# Redesigning a minibinder against TsaE

The target is the tRNA threonylcarbamoyladenosine biosynthesis protein TsaE from Mycoplasmatota.

Target sequence: MILNKEFKTSSLEELNIVADYVLENLTKSKVILLNGELGAGKTALIKKIAFKLGIKETITSPTFGYMKQYNGLIHMDAYNLSGSIEEFEDYKEDNDILAIEWSNNVDIFYNNYVYIEALIDIYENHIFKVKVVK

Starting binder: PPPTPEERKRIARQAARGRRLAARVAAEAKGENAEDILREAELIPRILARMHERGNLDKAQQYLDNVERKLN

Here is the predicted structure of the unmutated complex.
Amino acid sequence: MILNKEFKTSSLEELNIVADYVLENLTKSKVILLNGELGAGKTALIKKIAFKLGIKETITSPTFGYMKQYNGLIHMDAYNLSGSIEEFEDYKEDNDILAIEWSNNVDIFYNNYVYIEALIDIYENHIFKVKVVK
Amino acid sequence: PPPTPEERKRIARQAARGRRLAARVAAEAKGENAEDILREAELIPRILARMHERGNLDKAQQYLDNVERKLN
Repeated sequence: MILNKEFKTSSLEELNIVADYVLENLTKSKVILLNGELGAGKTALIKKIAFKLGIKETITSPTFGYMKQYNGLIHMDAYNLSGSIEEFEDYKEDNDILAIEWSNNVDIFYNNYVYIEALIDIYENHIFKVKVVK
Repeated sequence: PPPTPEERKRIARQAARGRRLAARVAAEAKGENAEDILREAELIPRILARMHERGNLDKAQQYLDNVERKLN
């Protein structure tokens, strides 16, 4: 089953709505795939999701080692990565959400996930196209 | 299968380099992002160890090269 929904965010309230929708519609894998150009809002959305999970640390994209691990959340940035990510996935437990920025750069073999494309329109609004694949 | 003697030497060199690069990443831990950078640094030797466990020594080399590139 596939659900598609698009959000245009012009305020913090609408970003919260996107984060709520993603969390309410997590699939069995608890994998969130995020793609879209630099500055389109991928990391900002992950920060909001982390906040809703109760993670109090400041969240930034991994810079050096492609992955950061928090209680209940694994955050990857595959901007400069290619091929398989199994060594990173080995640290994912059943209760972990795995959020991967630039996931189109790497080999993904999950058959269920939340896929998000983040875009900036010509008016500089942030658009999130959310696909839930159950 | 177990690693050859040559592979064991390569693993040892990569592991030592991984620890040194992790320390360099940890040294970047400043300001409000310091905790996050430390979390990233702690994982480097652990991810590298998984690459060694799977026998992926070329991948381990590329991983280390990429970490170092980001530091420079």

Every structure and change in binding described here is predicted, not measured.

## Asp36→Glu and Leu43→Phe

What happens when two side chains on the binder's second helix grow? Predicted binding is weaker than for the starting design, which remains the reference, the best design so far. Binder Asp36 originally forms a salt bridge with target Lys68 and hydrogen bonds with target Thr60 and Tyr70, while binder Leu43 rests against target Met67 and Lys68. Larger residues may fit poorly, but the variant cannot be placed reliably.

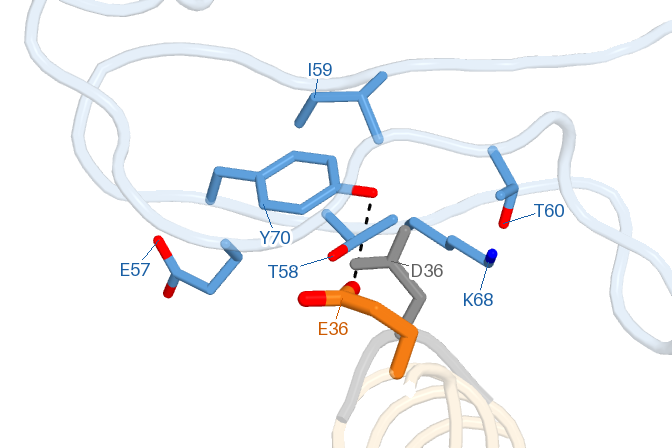
Asp36→Glu, with the old side chain gray, the new one orange, and target residues including Thr60, Lys68 and Tyr70 blue. Throughout, dashed lines are the polar contacts of just the one model drawn; the text counts only contacts that most of the models share.

## Asn33→Met

Does a longer, nonpolar residue at binder position 33 matter? The replacement is predicted to be tolerated, without gain, and is not kept. Methionine lies against target Thr58 and Thr60, which asparagine only grazes, but some packing on target Tyr70 and Phe64 is lost elsewhere.

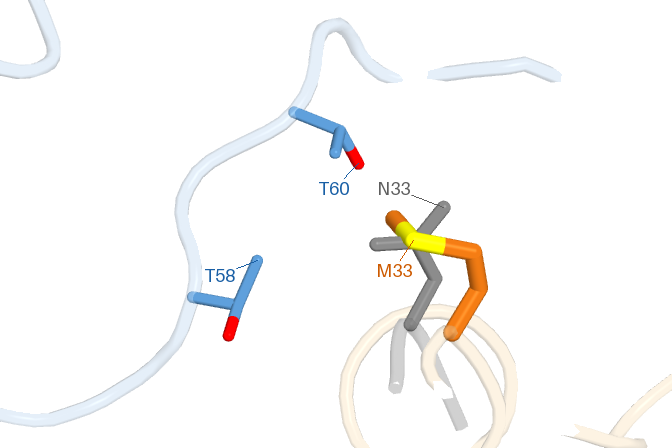
Asn33→Met beside target Thr58 and Thr60.

## Glu32→Lys and Arg54→Pro

How does a charge reversal fare alongside a proline? The pair comes out far behind in the prediction, with no dependable pose. Binder Glu32, in a loop, hardly reaches target Thr58, whereas binder Arg54 forms salt bridges with target Glu86 and Asp90. Proline removes that charge and may also distort the second helix.

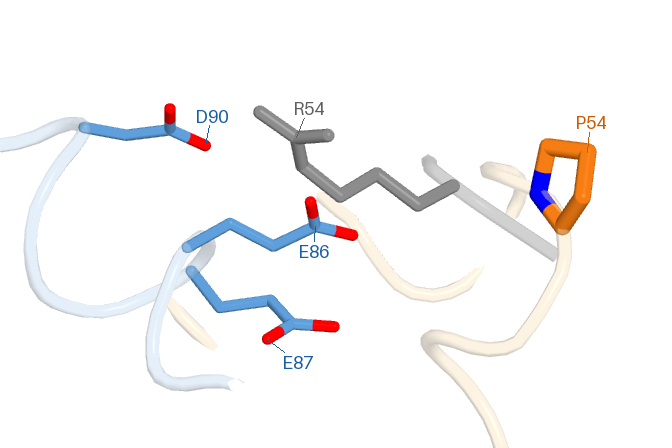
Arg54→Pro, overlaid on the reference pose, near target Glu86, Glu87 and Asp90.

## Tyr63→Leu

What if leucine replaces an aromatic ring on the binder's third helix? Predicted binding is stronger, and this becomes the reference. Leucine keeps tyrosine's contacts with target Gly65 and Tyr66 but not Phe88. Binder Asn66 gains a hydrogen bond to the backbone of target Phe64, although two other bonds to the target backbone disappear. The smaller residue may let the helix settle better against this loop.

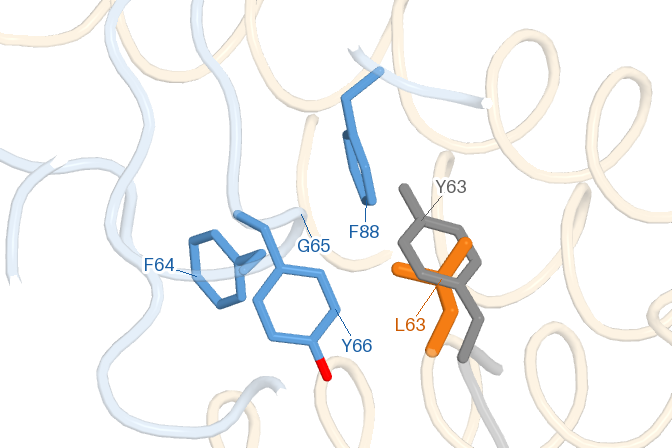
Tyr63→Leu among target Phe64, Gly65, Tyr66 and Phe88.

## Glu40→Val and Arg46→Met

What comes of making two charged residues nonpolar? This is a much poorer predicted binder, with no reliable placement. Binder Glu40 hydrogen-bonds to the backbone of target Thr63, Phe64 and Gly65, which valine's side chain cannot do. That is a plausible cause, though binder Arg46, which lies against target Tyr91, changes too.

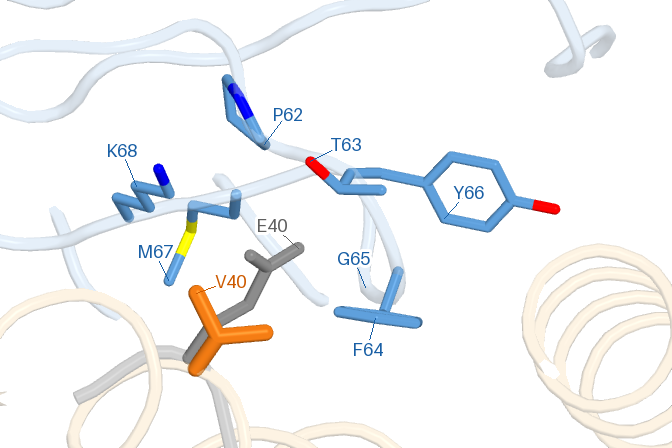
Glu40→Val, overlaid on the reference pose, beside target Pro62 through Lys68.

## Arg46→Val and Val67→Trp

Suppose one side chain shrinks while another grows: what follows? The combination is predicted to be severely damaging, and its pose is uncertain. In the reference, binder Arg46 meets target Tyr91 and binder Val67 meets target Phe64. Tryptophan may crowd that phenylalanine, and valine at 46 may weaken the helix.

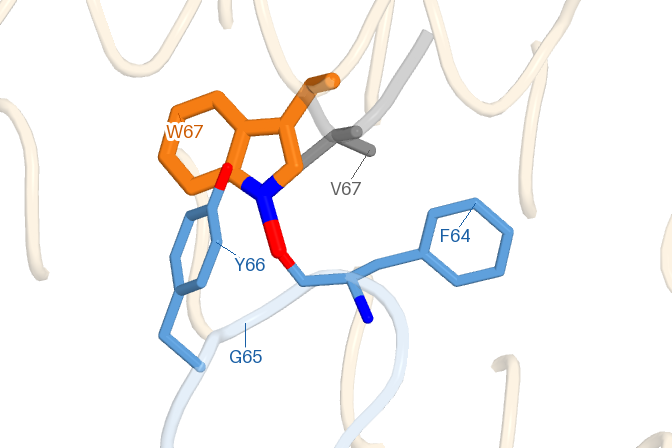
Val67→Trp near target Phe64, Gly65 and Tyr66.

## Met51→Ala

What does trimming binder Met51 do? Predicted binding is weaker. Methionine touches target Glu87 and Phe88, while alanine reaches only the glutamate. Lost hydrophobic packing may be costly in this setting, despite new hydrogen bonds to target Ser82 elsewhere.

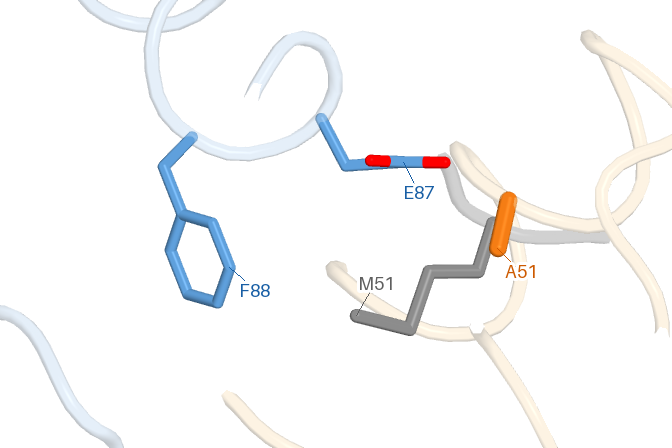
Met51→Ala beside target Glu87 and Phe88.

## Arg54→Leu

How does leucine compare with arginine at binder position 54? It comes out far behind in the prediction. Leucine still touches target Glu86 and Glu87, but the salt bridges to target Glu86 and Asp90 vanish. Because this replacement stands alone, it suggests that the acidic patch needs a positive partner here.

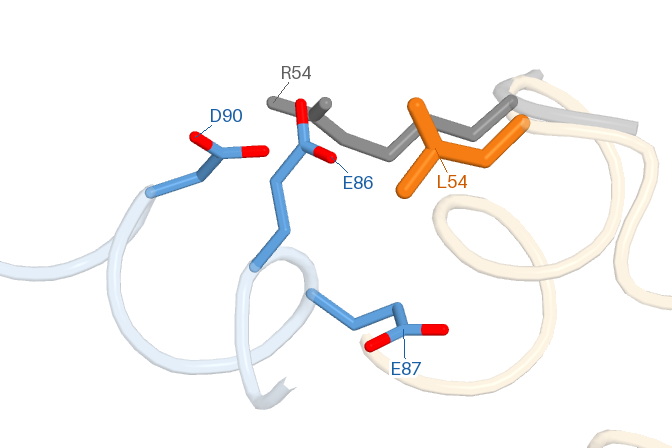
Arg54→Leu facing target Glu86, Glu87 and Asp90.

## Leu43→Phe and Lys59→Arg

What about larger residues that preserve charge? Predicted binding is much weaker, and no trustworthy pose emerges. Binder Leu43 sits against target Met67 and Lys68, while binder Lys59 hydrogen-bonds to target Ser84 and pairs with target Glu87. Extra bulk could disturb either site.

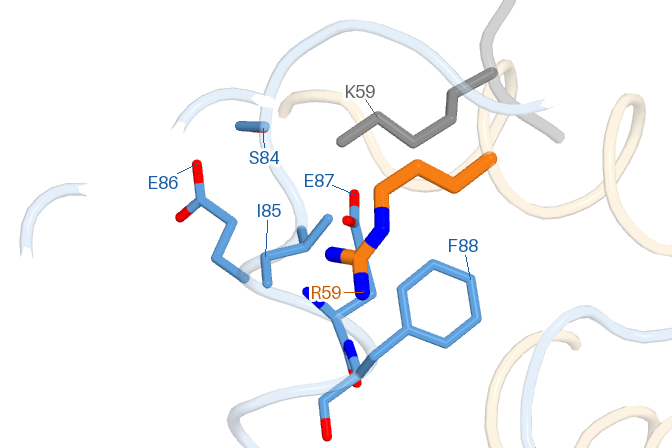
Lys59→Arg, overlaid on the reference pose, near target Ser84 and Glu87.

## Val67→Ile and Leu71→Val

Does redistributing bulk along the binder's third helix make a difference? The result is a poorer predicted binder. Both original residues press against target Phe64. Afterwards binder Val71 still does, but binder Ile67 only brushes it, suggesting that shape matters around this ring as well as hydrophobicity.

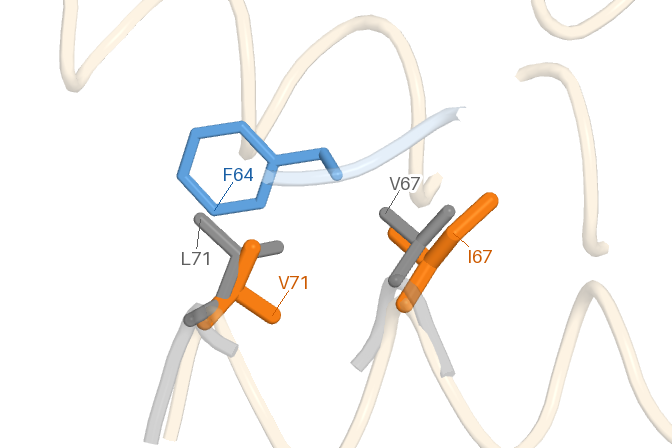
Val67→Ile and Leu71→Val around target Phe64.

## Arg46→Lys and Val67→Ala

How do two smaller residues fare? Together they are predicted to be damaging. Binder Lys46 keeps a backbone hydrogen bond to target Tyr91 but loses arginine's packing there. Binder Ala67 still touches target Phe64, while binder Asn66 loses its bond to that residue's backbone. Neither replacement can be blamed individually.

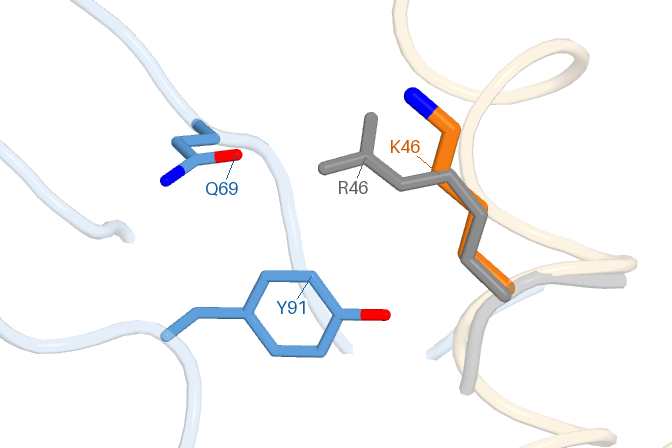
Arg46→Lys near target Gln69 and Tyr91.

## Met51→Ala and Lys59→Val

What if alanine at binder position 51 returns with valine at 59? The pair comes out ahead in the prediction and becomes the reference. Both residues touch target Glu87, as binder Ile47 now does, although lysine's salt bridge there and its hydrogen bonds to target Ser84 are gone. Binder Glu40 gains a salt bridge with target Lys68. Since alanine alone falls behind the same reference, valine makes the difference in this background, perhaps by letting the helices repack.

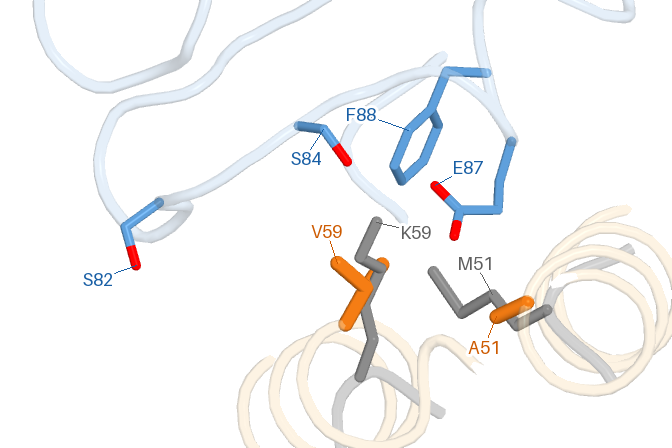
Met51→Ala and Lys59→Val near target Ser84, Glu87 and Phe88.

## Arg50→Asn and Asn66→Leu

What follows from removing a charge and a polar group? Predicted binding is far weaker, with no convincing pose. Binder Arg50 pairs with target Asp90 and hydrogen-bonds to target Tyr91, while binder Asn66 bonds to target Phe64 and Asn80. Asparagine cannot supply the salt bridge, nor leucine any side-chain hydrogen bonds, so either could contribute.

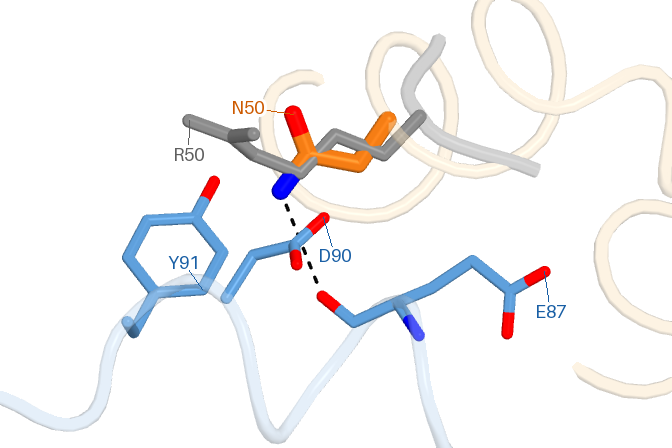
Arg50→Asn beside target Glu87, Asp90 and Tyr91.

## Glu40→Leu and Arg69→Pro

How does the binder respond to leucine in its second helix and proline in its third? It comes out far behind in the prediction and cannot be positioned with confidence. Leucine lacks the carboxylate with which binder Glu40 grips the backbone of target Thr63 through Gly65. Binder Arg69 scarcely meets target Asn80, but proline could disrupt its helix.

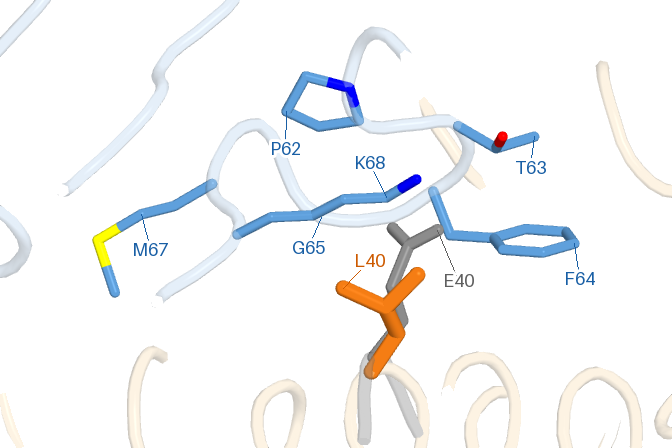
Glu40→Leu, overlaid on the reference pose, near target Thr63, Phe64, Gly65 and Lys68.

## Ala16→Glu and Arg46→Lys

What happens when lysine at binder position 46 accompanies a glutamate on the first helix? The pair is predicted to be advantageous and joins the reference. Binder position 16 has no lasting target contact before or after, and both residues at 46 only skim target Tyr91. The contacts do not explain the gain.

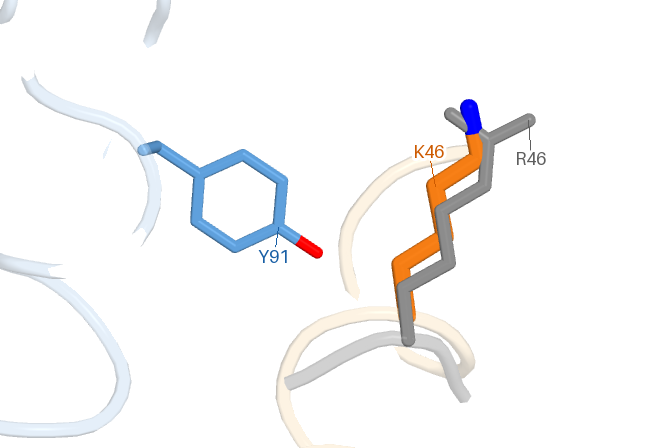
Arg46→Lys beside target Tyr91.

## Arg50→Met and Gln62→Ser

How do methionine and serine compare with these long polar residues? They make a much poorer predicted binder. Binder Met50 loses the salt bridge to target Asp90 and the packing against target Tyr91. Binder Ser62 adds a hydrogen bond to target Tyr66 but gives up glutamine's contacts with target Leu81 and Ser82. Both losses may matter.

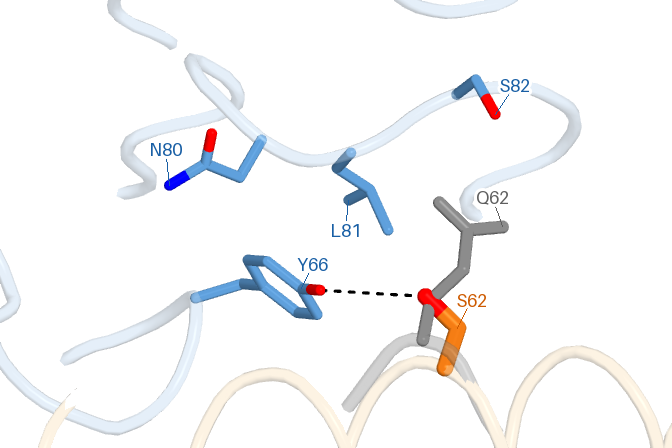
Gln62→Ser among target Tyr66, Asn80, Leu81 and Ser82.

## Glu28→Arg

Does reversing the charge at binder position 28 matter? Predicted binding is essentially unchanged, and the reference stays. Neither side chain makes sustained contact with the target from this spot on the first helix.

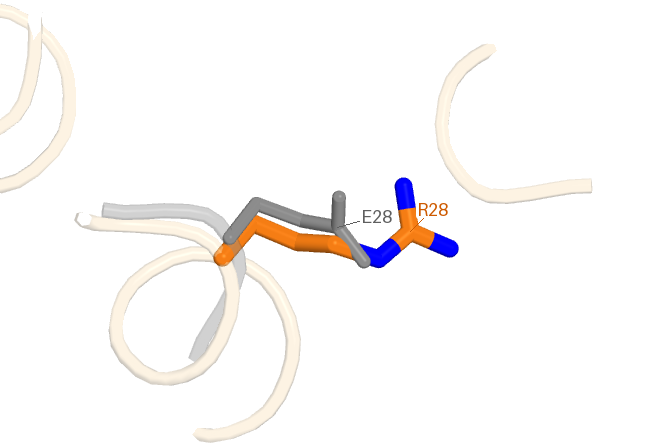
Glu28→Arg, with no target residue close enough to draw.

## Leu43→Phe and Arg50→Phe

What do two aromatic rings do on the binder's second helix? They are predicted to be highly damaging. Binder Phe43 keeps contact with target Met67 and adds target Tyr91. Binder Phe50 retains arginine's packing partners but loses the salt bridge to target Asp90, a loss that extra packing may not repay.

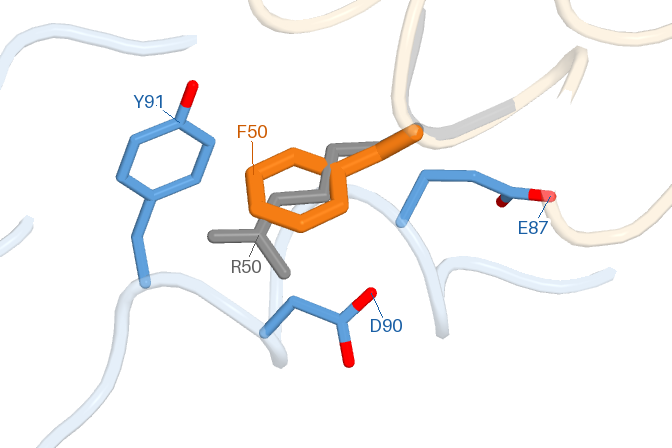
Arg50→Phe against target Glu87, Asp90 and Tyr91.

## Arg13→Glu

What if binder Arg13 becomes acidic? The variant comes out about level in the prediction and is not kept. This first-helix position has no persistent target contact with either charge.

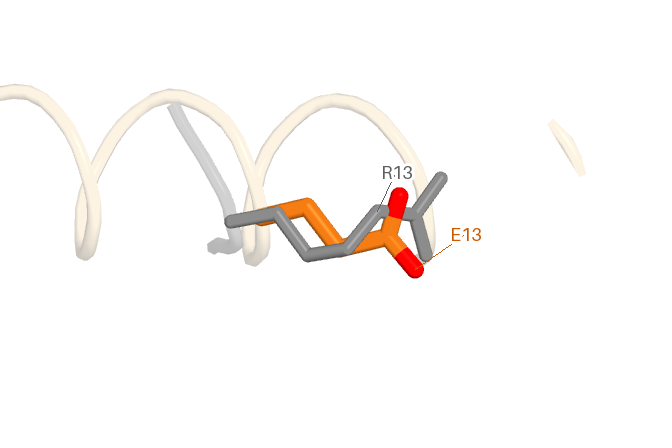
Arg13→Glu, with no target residue near enough to show.

## The resulting design

The best design carries Ala16→Glu, Arg46→Lys, Met51→Ala, Lys59→Val and Tyr63→Leu, and is a far better predicted binder than the start.

Final binder: PPPTPEERKRIARQAERGRRLAARVAAEAKGENAEDILREAELIPKILARAHERGNLDVAQQLLDNVERKLN

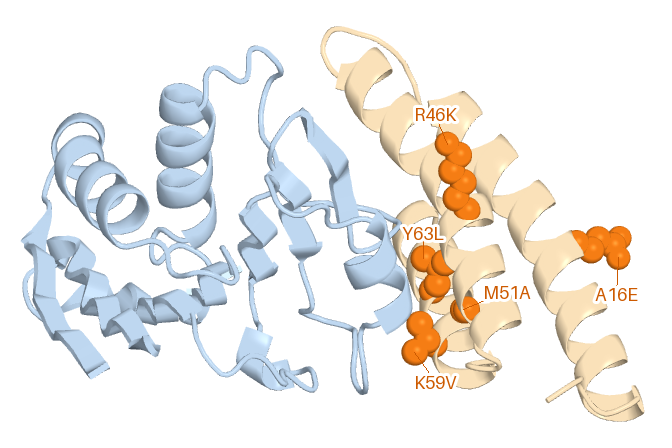
The final complex, with the target pale blue, the binder pale orange and the replaced side chains as orange spheres.

## What TsaE wants from a binder

The predictions favor arginines at binder positions 50 and 54, facing the target's acidic Glu86, Glu87 and Asp90, with the clearest evidence at 54. They also favor keeping binder Glu40 to bond with the backbone of target Thr63 through Gly65, binder Asp36 to pair with target Lys68, and binder Gln62 and Asn66 to bond with target loops.

Modest aliphatic side chains suit the packing sites: binder Leu43 and Ile47 on target Met67, binder Leu63 on target Gly65 and Tyr66, and binder Val25, Val67 and Leu71 around target Phe64. Binder Ala51 is favored together with Val59, but not alone.

The predictions argue against stripping the charged anchors. They also disfavor helical prolines and aromatic rings at binder positions 43 and 67, though those appear only in paired replacements.